User: The target is an acyl carrier protein from Spirosoma: MHEEPVQRPTFDEFTLFIREVVGYPNRKAVTPETLFENDMGVTGDDGVDLLEATEKRFNTDWTDFRAVFNLKPDEYLFGPEGFGLFPLWWLGIGRKPIIRPLTVGELYAVVCRTMRA
The starting antibody Fv is: VH: DVQLQESGPSLVKPSQTLSLTCSVTGDPLDDDDWSWIRKFPGNRLEYMGYVNYDEDEHYNPSLKSRISITRDTSKNQYYLDLNSVTTEDTATYYCANDDFDYWGQGTLVTVSA VL: DIVLTQSPATLSVTPGNSVSLSCRASQSVFFLVHWYQQKSHESPRLLIKYADILASGIPSRFRGRGRGTRFRLSINSVETEDFGMYFCQQNLTQPLTFGGGTKLEIK

Co-folded model of the target and the binder:
Amino acid sequence: MHEEPVQRPTFDEFTLFIREVVGYPNRKAVTPETLFENDMGVTGDDGVDLLEATEKRFNTDWTDFRAVFNLKPDEYLFGPEGFGLFPLWWLGIGRKPIIRPLTVGELYAVVCRTMRA
Amino acid sequence: DVQLQESGPSLVKPSQTLSLTCSVTGDPLDDDDWSWIRKFPGNRLEYMGYVNYDEDEHYNPSLKSRISITRDTSKNQYYLDLNSVTTEDTATYYCANDDFDYWGQGTLVTVSA
Amino acid sequence: DIVLTQSPATLSVTPGNSVSLSCRASQSVFFLVHWYQQKSHESPRLLIKYADILASGIPSRFRGRGRGTRFRLSINSVETEDFGMYFCQQNLTQPLTFGGGTKLEIK
């Protein structure tokens, strides 16, 4: 099998990947502080798809997803589809989910730390 | 395991080209990016740039017009060329891998007339 | 370029005491900071990666912490072999940059 090795990207190379996955226009800036949801409009299933594409592209180890992203018990990235915006907590069951903002820089930092050797 | 060794002249005259070689043993080179870093008198470290396995290069903008980093995978060697040197290029030069967990021993290069 | 400012420039300590070294970035680098030790006549040695992960073979008396713009390296109960230079380095954006260093010396 002649697979090319997966190399750690520079931030600029990572932003090129992000633009391609998200379809983000080249004329708009992407910085480490750029927010996927508020700035780029990446929400819900598009956010999940972005995370899956990133994991595949960079061969990252996100087995312990919540630890990898430092998520508190009631925090989620891009919202879990099973919760939507009104899951069981509408009925007073369970805790209200909190959608934690994710920046391009934070995802990049996580990728760098979790790429398999 | 992995060992890196810098080699080249210890004395270079101003306006000449500084040429150094990094020889790597004990690991496949085709998967790693290899960097050059220098340490000036007074303990200031400067990242100079790297070359990846696809032979794409990235250089510190402060050196962009003067620096070239290349590789020869058949020899497991990486090369630094720094053109038009001045006494301000006097430093200890190191090569290192992309995780910076392997460094060469360093070679002191003095630029003096 | 992201500027890393290390303080103090020199830190004198009696072996057995603990110290803490500071690194401040000119902008957020998240947790993308590495720490290196360099003793006289030696190459830099990776101590801490990604702000708080101990590199392979590094004694547990070394501890890193920080996120954003402020980072610290702690050495619990300094040993005589720990004296030398310590550098922080950001790995967020090219060109990669180093701090100016802290010299740890015997008091």
């Amino acid at each position: 099998m002649h697979e090319e090795p997966v190399q750690r990207p520079t931030f600029d190379e990572f932003t090129l990947f992000i633009r391609e996955v998200v379809g983000y226009p080249n004329r708009k800036a992407v910085t480490p502080e750029t927010l996927f949801e508020n700035d780029m409009g990446v929400t819900g299933d598009d956010g999940v798809d972005l995370l899956e594409a990133t994991e595949k592209r960079f061969n990252t180890d996100w087995t312990d997803f919540r630890a990898v992203f430092n998520l508190k018990p009631d925090e989620y990235l891009f919202g879990p589809e099973g919760f939507g915006l009104f899951p069981l907590w509408w009925l007073g069951i369970g805790r209200k989910p909190i959608i934690r903002p994710l920046t391009v820089g934070e995802l990049y930092a996580v990728v760098c730390r979790t790429m398999r050797a | 395991d992995v060992q890196l060794q810098e080699s080249g002249p210890s004395l270079v005259k101003p306006s000449q080209t500084l040429s150094l070689t990094c020889s790597v043993t004990g690991d496949p080179l085709d998967d790693d990016d290899w960097s050059w870093i220098r340490k000036f008198p007074g303990n200031r470290l400067e990242y100079m740039g790297y070359v990846n396995y696809d032979e794409d290069e990235h250089y510190n903008p402060s050196l962009k017009s003067r620096i070239s980093i290349t590789r020869d995978t058949s020899k497991n060697q990486y090369y630094l060329d720094l053109n038009s040197v001045t006494t301000e290029d006097t430093a200890t030069y190191y090569c290192a891998n992309d995780d910076f967990d392997y460094w060469g021993q360093g070679t002191l290069v003095t630029v003096s007339a | 370029d992201i500027v890393l400012t290390q303080s103090p420039a020199t830190l004198s300590v009696t072996p057995g005491n603990s110290v803490s070294l500071s690194c401040r970035a000119s902008q957020s680098v998240f947790f993308l900071v590495h720490w290196y030790q360099q003793k006289s006549h030696e190459s830099p040695r990776l101590l801490i990666k990604y702000a708080d992960i101990l590199a392979s073979g590094i004694p547990s008396r070394f501890r890193g912490r920080g996120r954003g713009t402020r980072f610290r390296l702690s050495i619990n109960s300094v040993e005589t072999e720990d004296f030398g230079m310590y550098f922080c380095q950001q790995n967020l954006t090219q060109p990669l940059t180093f701090g100016g260093g802290t010299k740890l010396e015997i008091k």
Where do they meet?

Expert: The site joins the target's N-terminal stretch from Pro5 to Glu13, the loop around Pro32 and the helix from Gly105 to Arg113. The heavy chain faces the N-terminal stretch, while the light chain covers Pro32 and the helix. Antibody residues carry H: or L: and are numbered sequentially along each chain; unprefixed residues are the target's. Every structure and binding change here is computed, not measured.

User: Does binding get better or worse with H:Asp30Phe/L:Phe30Trp?

Expert: Worse, most likely, so the starting design remains the parent. In CDR-H1, position 30 has no steady contact as Asp or Phe. In CDR-L1, L:Phe30 rests on Pro32, Gly105 and Glu106, and the larger Trp keeps these and adds Thr103. The contacts don't explain the decline.

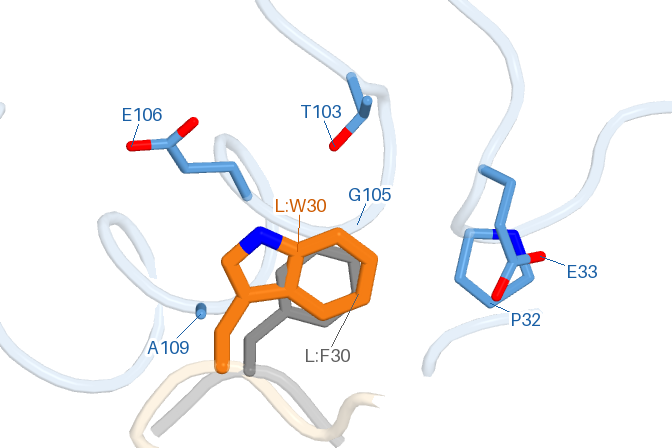
L:Phe30Trp near Pro32, Thr103, Gly105 and Glu106, with the old side chain gray, the new one orange and target residues blue. Here and below, any dashes link polar atoms that lie close in one sampled model; the text goes by what most predictions agree on, which may be fewer bonds.

User: What would you expect H:Asp30Gly/H:Tyr53Phe to do to binding strength?

Expert: Probably nothing, and the parent stays. H:Gly30 is no more engaged than the Asp. In CDR-H2, H:Tyr53 lies against Gln7, and Phe, lacking the hydroxyl, lets that contact lapse, which suggests it contributes little.

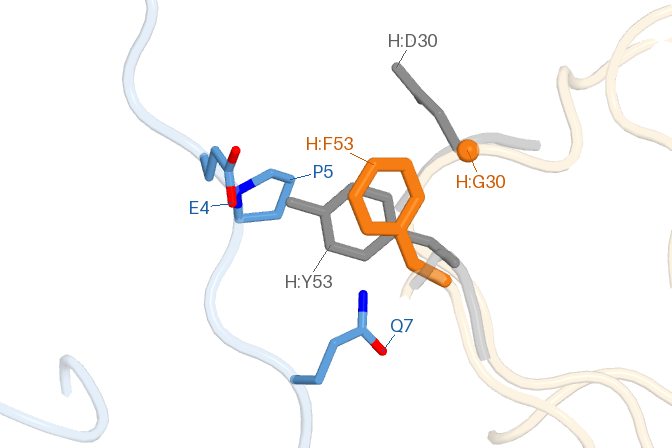
H:Tyr53Phe and H:Asp30Gly with Glu4, Pro5 and Gln7.

User: Summarise the binding consequence of H:Tyr50Arg/L:Phe31Ile/L:Ile53Leu.

Expert: Greatly reduced binding is predicted, and the mutant is dropped. In the parent, H:Tyr50 meets Thr10, L:Phe31 covers Ala109, Val110 and Arg113, and L:Ile53 leans on Arg113. The mutant has no reliable pose. Adding positive charge near an arginine-bearing site could hurt, as could reshaping the helix contacts, but the causes can't be separated.

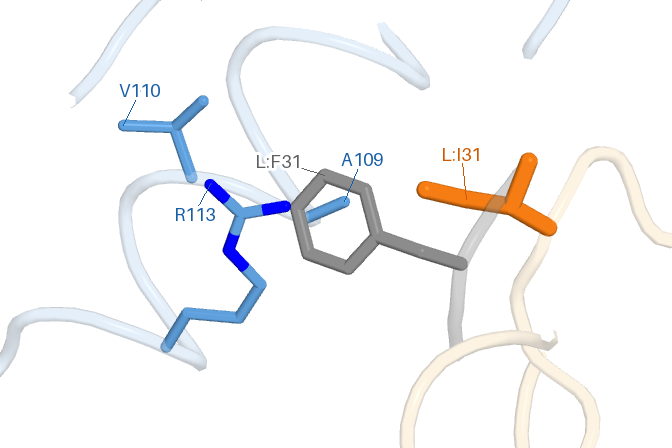
L:Phe31Ile with Ala109, Val110 and Arg113.

User: Is H:Tyr53Thr/L:Ser28Ala/L:Tyr50Glu likely to gain or lose affinity?

Expert: Likely to lose a great deal, so the parent stands. No dependable complex emerges. L:Tyr50, in CDR-L2, hydrogen-bonds to the Cys112 backbone and lies against Cys112 and Arg113. Glu might attract the arginine but lacks the ring and its reach. That seems a likelier cause than the changes at H:Tyr53, beside Gln7, or L:Ser28, which only grazes Glu33.

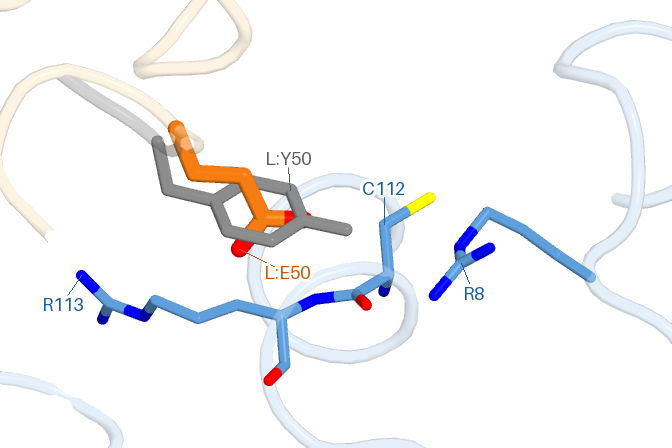
L:Tyr50Glu laid onto the parent's pose, with Arg8, Cys112 and Arg113.

User: Is binding better or worse with H:Asp31Ser/H:Tyr53Lys/L:Phe31Leu?

Expert: Much worse, most likely, and nothing is kept. The replaced residues touch Pro5, Gln7 and the helix respectively, and the mutant cannot be placed with confidence. Leu may fit the helix less well than a flat ring, or the heavy chain's shift toward positive charge may be unwelcome near Arg8.

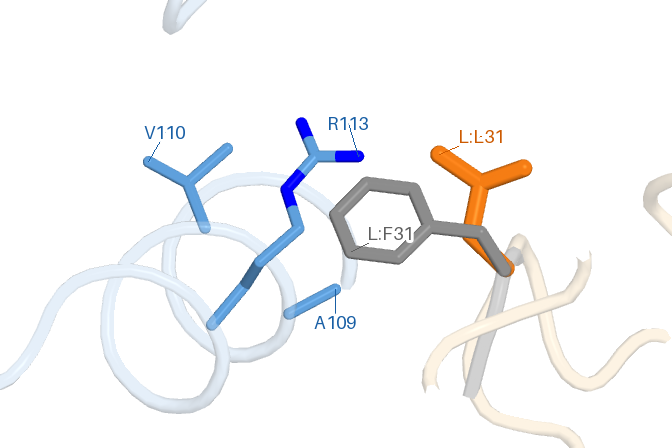
L:Phe31Leu laid onto the parent's pose, with Ala109, Val110 and Arg113.

User: What do you expect from H:Tyr50Asn/L:Leu92Val/L:Thr93Ile?

Expert: Probably far weaker binding, so the parent is unchanged. In CDR-L3, L:Leu92 contacts Pro32 and Tyr108, and L:Thr93 contacts Phe11. The shorter Val may fall short of its partners, while Asn removes the ring beside Thr10. With no trustworthy pose, these remain guesses.

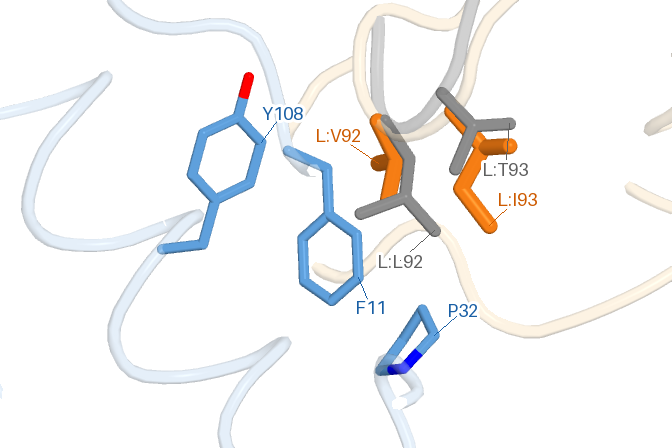
L:Leu92Val and L:Thr93Ile with Phe11, Pro32 and Tyr108.

User: Summarise what H:Asn52Leu/L:Tyr50Lys means for binding.

Expert: Sharply reduced binding is expected, and the mutant is set aside. It has no convincing pose. H:Asn52 has no steady contact to lose, so suspicion falls on L:Tyr50. Lys gives up the ring and hydroxyl that engage Cys112, and would bring positive charge toward Arg113.

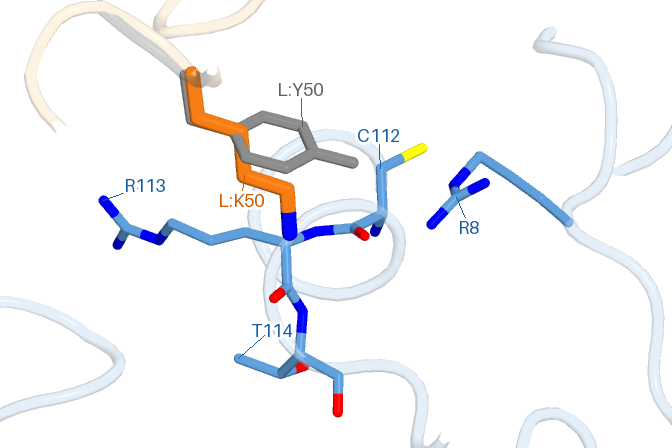
L:Tyr50Lys laid onto the parent's pose, with Arg8, Cys112, Arg113 and Thr114.

User: Assess whether H:Asp33Ser/H:Asp99Asn/L:Asn91Ser gains or loses affinity.

Expert: It is likely to gain affinity, and becomes the parent. In CDR-H3, H:Asp99 forms a salt bridge with Arg8. Asn hydrogen-bonds to it instead, and neighbouring H:Asp98 takes over the salt bridge, so the arginine has both a charged and a neutral partner. H:Ser33 and L:Ser91 only brush Gln7 and Tyr108, like their predecessors, and H:Tyr50 slips off Thr10. The arrangement around Arg8 is a plausible cause, though no replacement is tested alone.

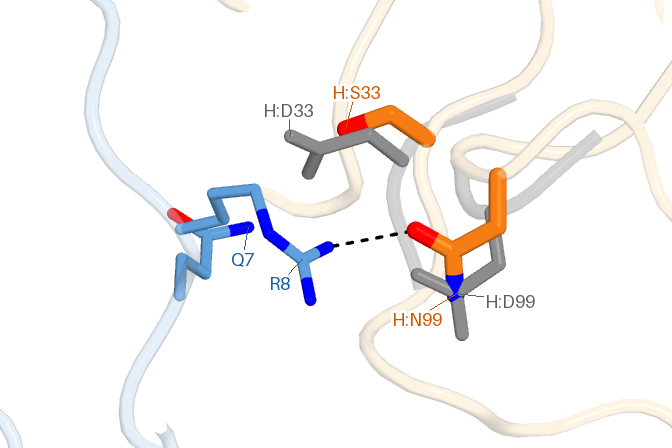
H:Asp99Asn and H:Asp33Ser with Gln7 and Arg8.

User: How does binding fare with H:Tyr53Asp/H:Asp98Gly/L:Tyr50Gln?

Expert: Far worse, most likely, so the parent holds. Gly removes the carboxylate paired with Arg8, Gln removes the ring against Cys112 and Arg113, and Asp replaces the ring beside Gln7. No reliable pose remains, and either of the first two losses might suffice.

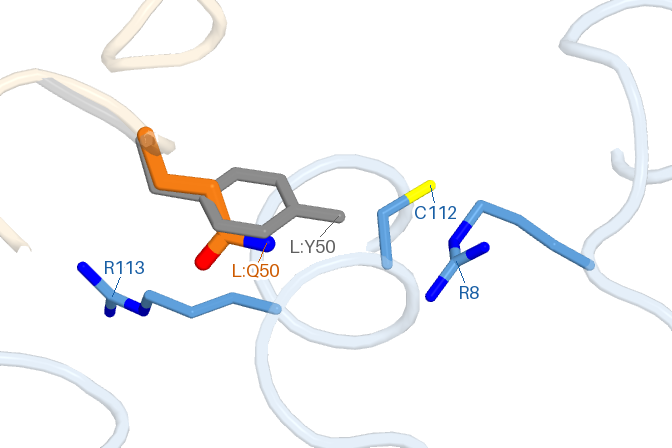
L:Tyr50Gln laid onto the parent's pose, with Arg8, Cys112 and Arg113.

User: What should L:Thr93Leu/L:Leu96Tyr do to binding strength?

Expert: Probably strengthen it, and this mutant is the new parent. In the previous one, neither CDR-L3 residue has a steady contact. L:Leu93 now nestles against Phe11 and Pro32, a nonpolar patch that plausibly suits it better than short, polar Thr. L:Tyr96 just reaches Thr10 and Tyr108 and may also help.

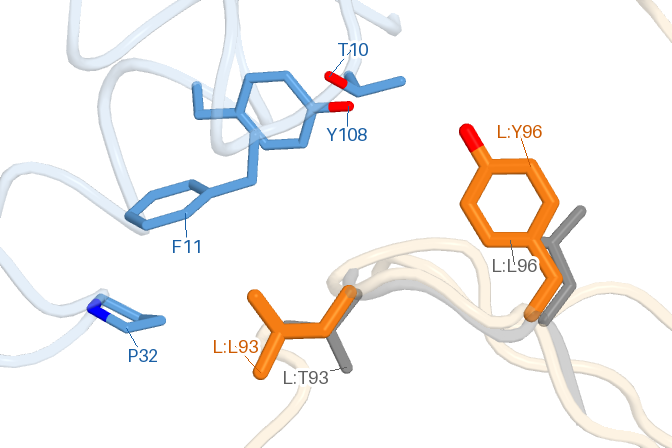
L:Thr93Leu and L:Leu96Tyr with Thr10, Phe11, Pro32 and Tyr108.

User: Summarise the effect of H:Asp32Asn/H:Glu55Gly on binding.

Expert: Essentially unaltered binding is predicted, and the parent stays. Neither acid has a steady contact. H:Asn32 skims Gln7 and H:Gly55 stays clear. Elsewhere H:Tyr53 settles against Gln7 while L:Leu93 loses Pro32. These peripheral charges appear dispensable.

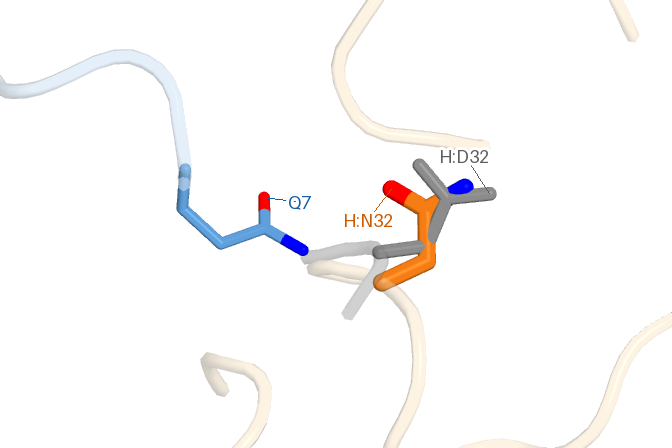
H:Asp32Asn with Gln7.

User: Would H:Asp32Asn/H:Asp98Phe gain or lose affinity?

Expert: It is likely to lose heavily, and is discarded. Phe cannot form the salt bridge with Arg8 and finds no other steady partner. The pose shifts, and H:Asn99 loses its hydrogen bond to Arg8. H:Asn32 makes no steady contact and is tolerated in the previous mutant, which points to position 98.

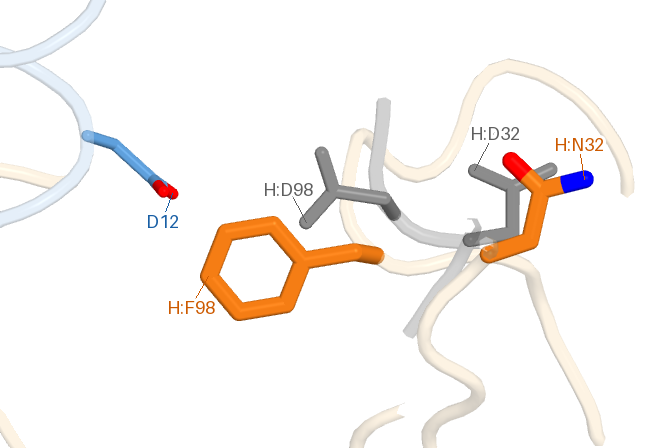
H:Asp98Phe and H:Asp32Asn with Asp12, the parent laid onto the new pose.

User: Is binding better or worse for H:Pro28Ser/H:Asp30Ala/H:Asn52Ser?

Expert: Most likely neither, so the parent is retained. Positions 28 and 30 remain unengaged. H:Asn52 grazes Gln7 and Glu13, and Ser grazes only Gln7. H:Asp31 loses its contact with Pro5 and its backbone hydrogen bond to Gln7, but H:Tyr53 bonds to the Pro5 backbone and rests on Gln7. This edge seems to allow alternative arrangements.

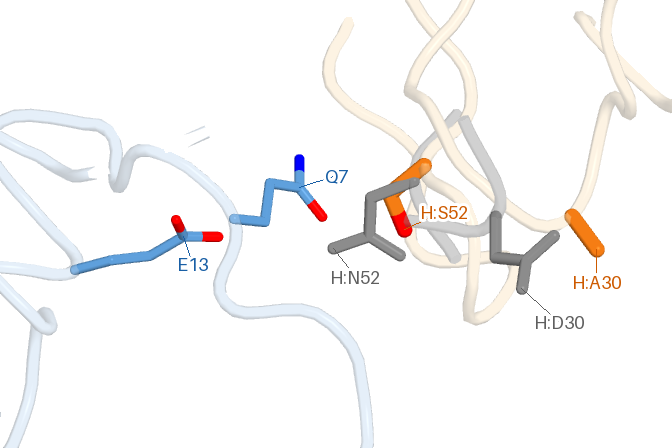
H:Asn52Ser and H:Asp30Ala with Gln7 and Glu13.

User: What would H:Asn52Gln/H:Asp54Glu/L:Phe30Arg do to binding?

Expert: Probably weaken it severely, and the parent stands. The heavy-chain replacements lengthen residues with little or no contact. L:Phe30Arg is more drastic: despite nearby Glu106, a flexible, charged chain may substitute poorly for a ring lying over Pro32 and Gly105. There is no credible pose to confirm that.

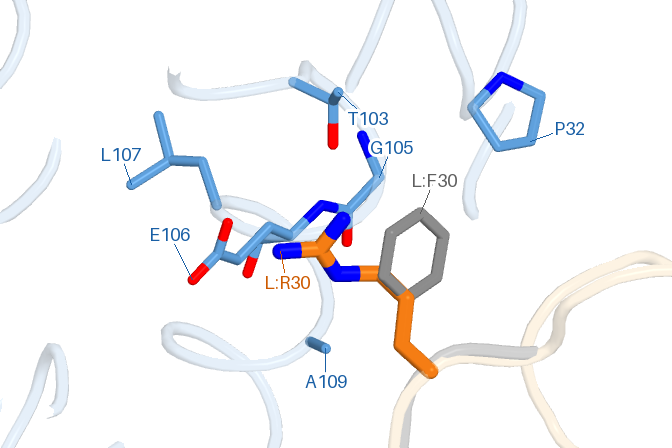
L:Phe30Arg laid onto the parent's pose, with Pro32, Thr103, Gly105, Glu106 and Ala109.

User: Summarise the consequence of H:Asp31Thr/L:Phe31Asp/L:Val33Leu for binding.

Expert: Binding is predicted to be about the same, so the parent stays. H:Thr31 keeps the Pro5 contact and the backbone bond to Gln7, which needs no particular side chain. L:Asp31 trades the ring's contacts with Ala109, Val110 and Arg113 for a salt bridge to Arg113. Meanwhile L:Phe30 picks up Ala109, L:Leu32 reaches Cys112, and the L:Tyr50 backbone bonds to Arg113. L:Leu33, like Val, has no steady contact. The gains appear to offset the lost ring, so position 31 of the light chain need not be aromatic.

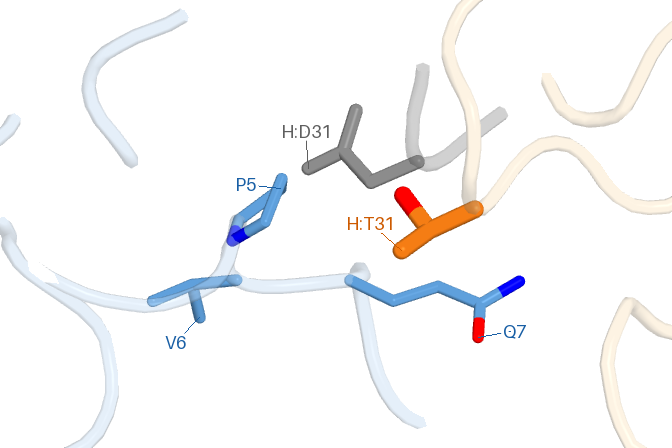
H:Asp31Thr with Pro5, Val6 and Gln7.

User: Assess the likely affinity change for H:Asp98Phe/L:Val33Leu.

Expert: Likely a large loss, and it is not kept. Neither new residue steadily touches the target. The Arg8 salt bridge disappears, the pose moves, H:Asn99 releases Arg8, and H:Asp31 leaves Pro5 and Gln7. Since the previous mutant accommodates L:Val33Leu, the missing carboxylate is the probable cause.

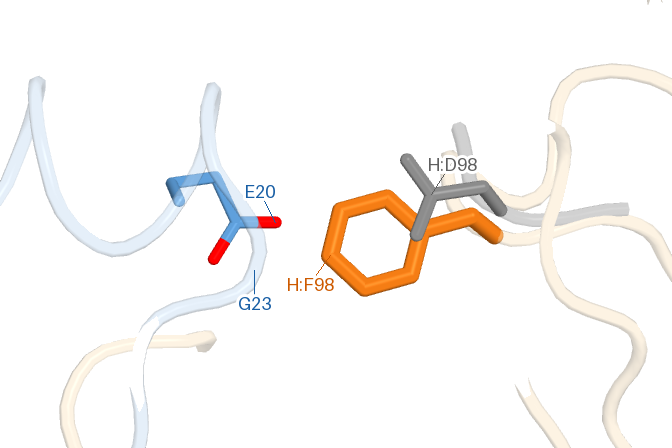
H:Asp98Phe with Glu20 and Gly23, the parent laid onto the new pose.

User: Does binding get better or worse with H:Glu57Ala/H:Asp98Phe?

Expert: Much worse, most likely, leaving the parent in place. Position 57 has no steady contact either way, while Phe again forfeits the Arg8 salt bridge. In the shifted pose, H:Asp31 loses Pro5, L:Phe30 loses Pro32, and L:Tyr50 loses its bond to Cys112. H:Asp98 thus seems to help position both chains.

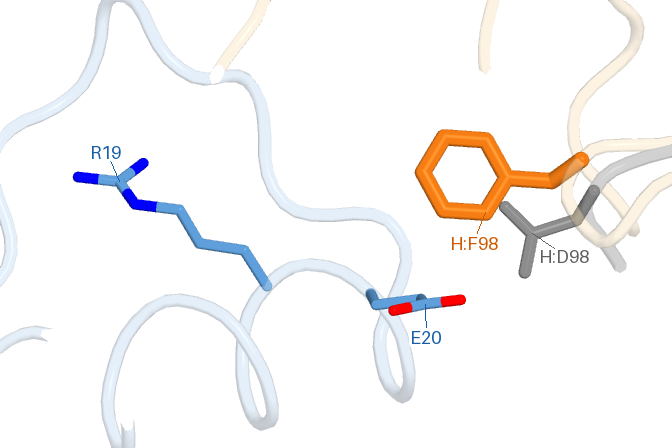
H:Asp98Phe with Arg19 and Glu20, the parent laid onto the new pose.

User: What do you expect H:Asp54His/L:Leu32Asn/L:Ile53Asp to do?

Expert: Probably weaken binding greatly, so the parent remains. H:Asp54 has no steady contact, but L:Leu32 sits on Tyr108 and Ala109, and L:Ile53 on Arg113. Polar Asn would suit that nonpolar helix face poorly, and Asp may not make up for the lost Ile despite its charge. No reliable pose is available to tell.

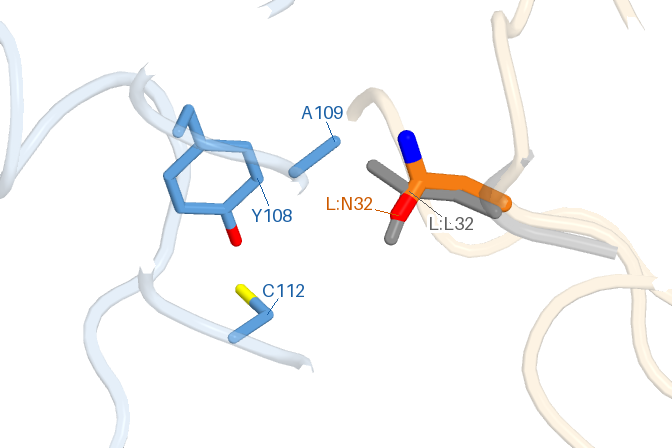
L:Leu32Asn laid onto the parent's pose, with Tyr108, Ala109 and Cys112.

User: Which design is best overall?

Expert: The one carrying H:Asp33Ser/H:Asp99Asn/L:Asn91Ser/L:Thr93Leu/L:Leu96Tyr, which is predicted to bind far better than the start, with a confidently modelled interface.
Its sequence is: VH: DVQLQESGPSLVKPSQTLSLTCSVTGDPLDDDSWSWIRKFPGNRLEYMGYVNYDEDEHYNPSLKSRISITRDTSKNQYYLDLNSVTTEDTATYYCANDNFDYWGQGTLVTVSA VL: DIVLTQSPATLSVTPGNSVSLSCRASQSVFFLVHWYQQKSHESPRLLIKYADILASGIPSRFRGRGRGTRFRLSINSVETEDFGMYFCQQSLLQPYTFGGGTKLEIK

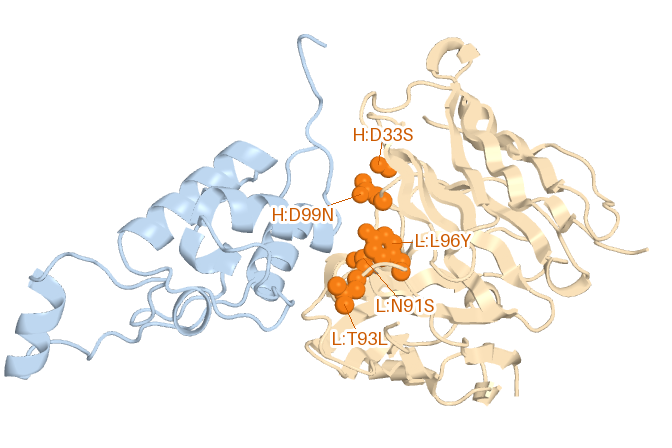
The whole final complex, with the target pale blue, the binder pale orange and side chains that differ from the start as orange spheres.

User: What does this target want from a binder?

Expert: The predictions favor an acid at H:98 for Arg8, with Asn at H:99 as a hydrogen-bonding partner. They favor Tyr at L:50, which in the final model bonds to Arg8 and the Cys112 backbone while lying against Cys112 and Arg113. They also favor nonpolar cover: L:Phe30 over Pro32 and Gly105, L:Leu32 on Tyr108 and Ala109, and L:Leu92 and L:Leu93 across Pro32, Tyr108 and Phe11.

Supporting contacts come from L:Ile53 on Arg113, L:Arg67 paired with Glu106, H:His58 bonded to Glu13, and H:Tyr50 and L:Gln94 on Thr10. L:31 can apparently meet Arg113 with either Phe or Asp, and peripheral positions such as H:28, H:32 and H:55 look permissive.

The clearest thing to avoid is losing the H:98 acid. Mutants that replace L:Tyr50, enlarge or charge L:Phe30, make L:Leu32 polar or shorten L:Leu92 also fare worse in the predictions, though always alongside other replacements.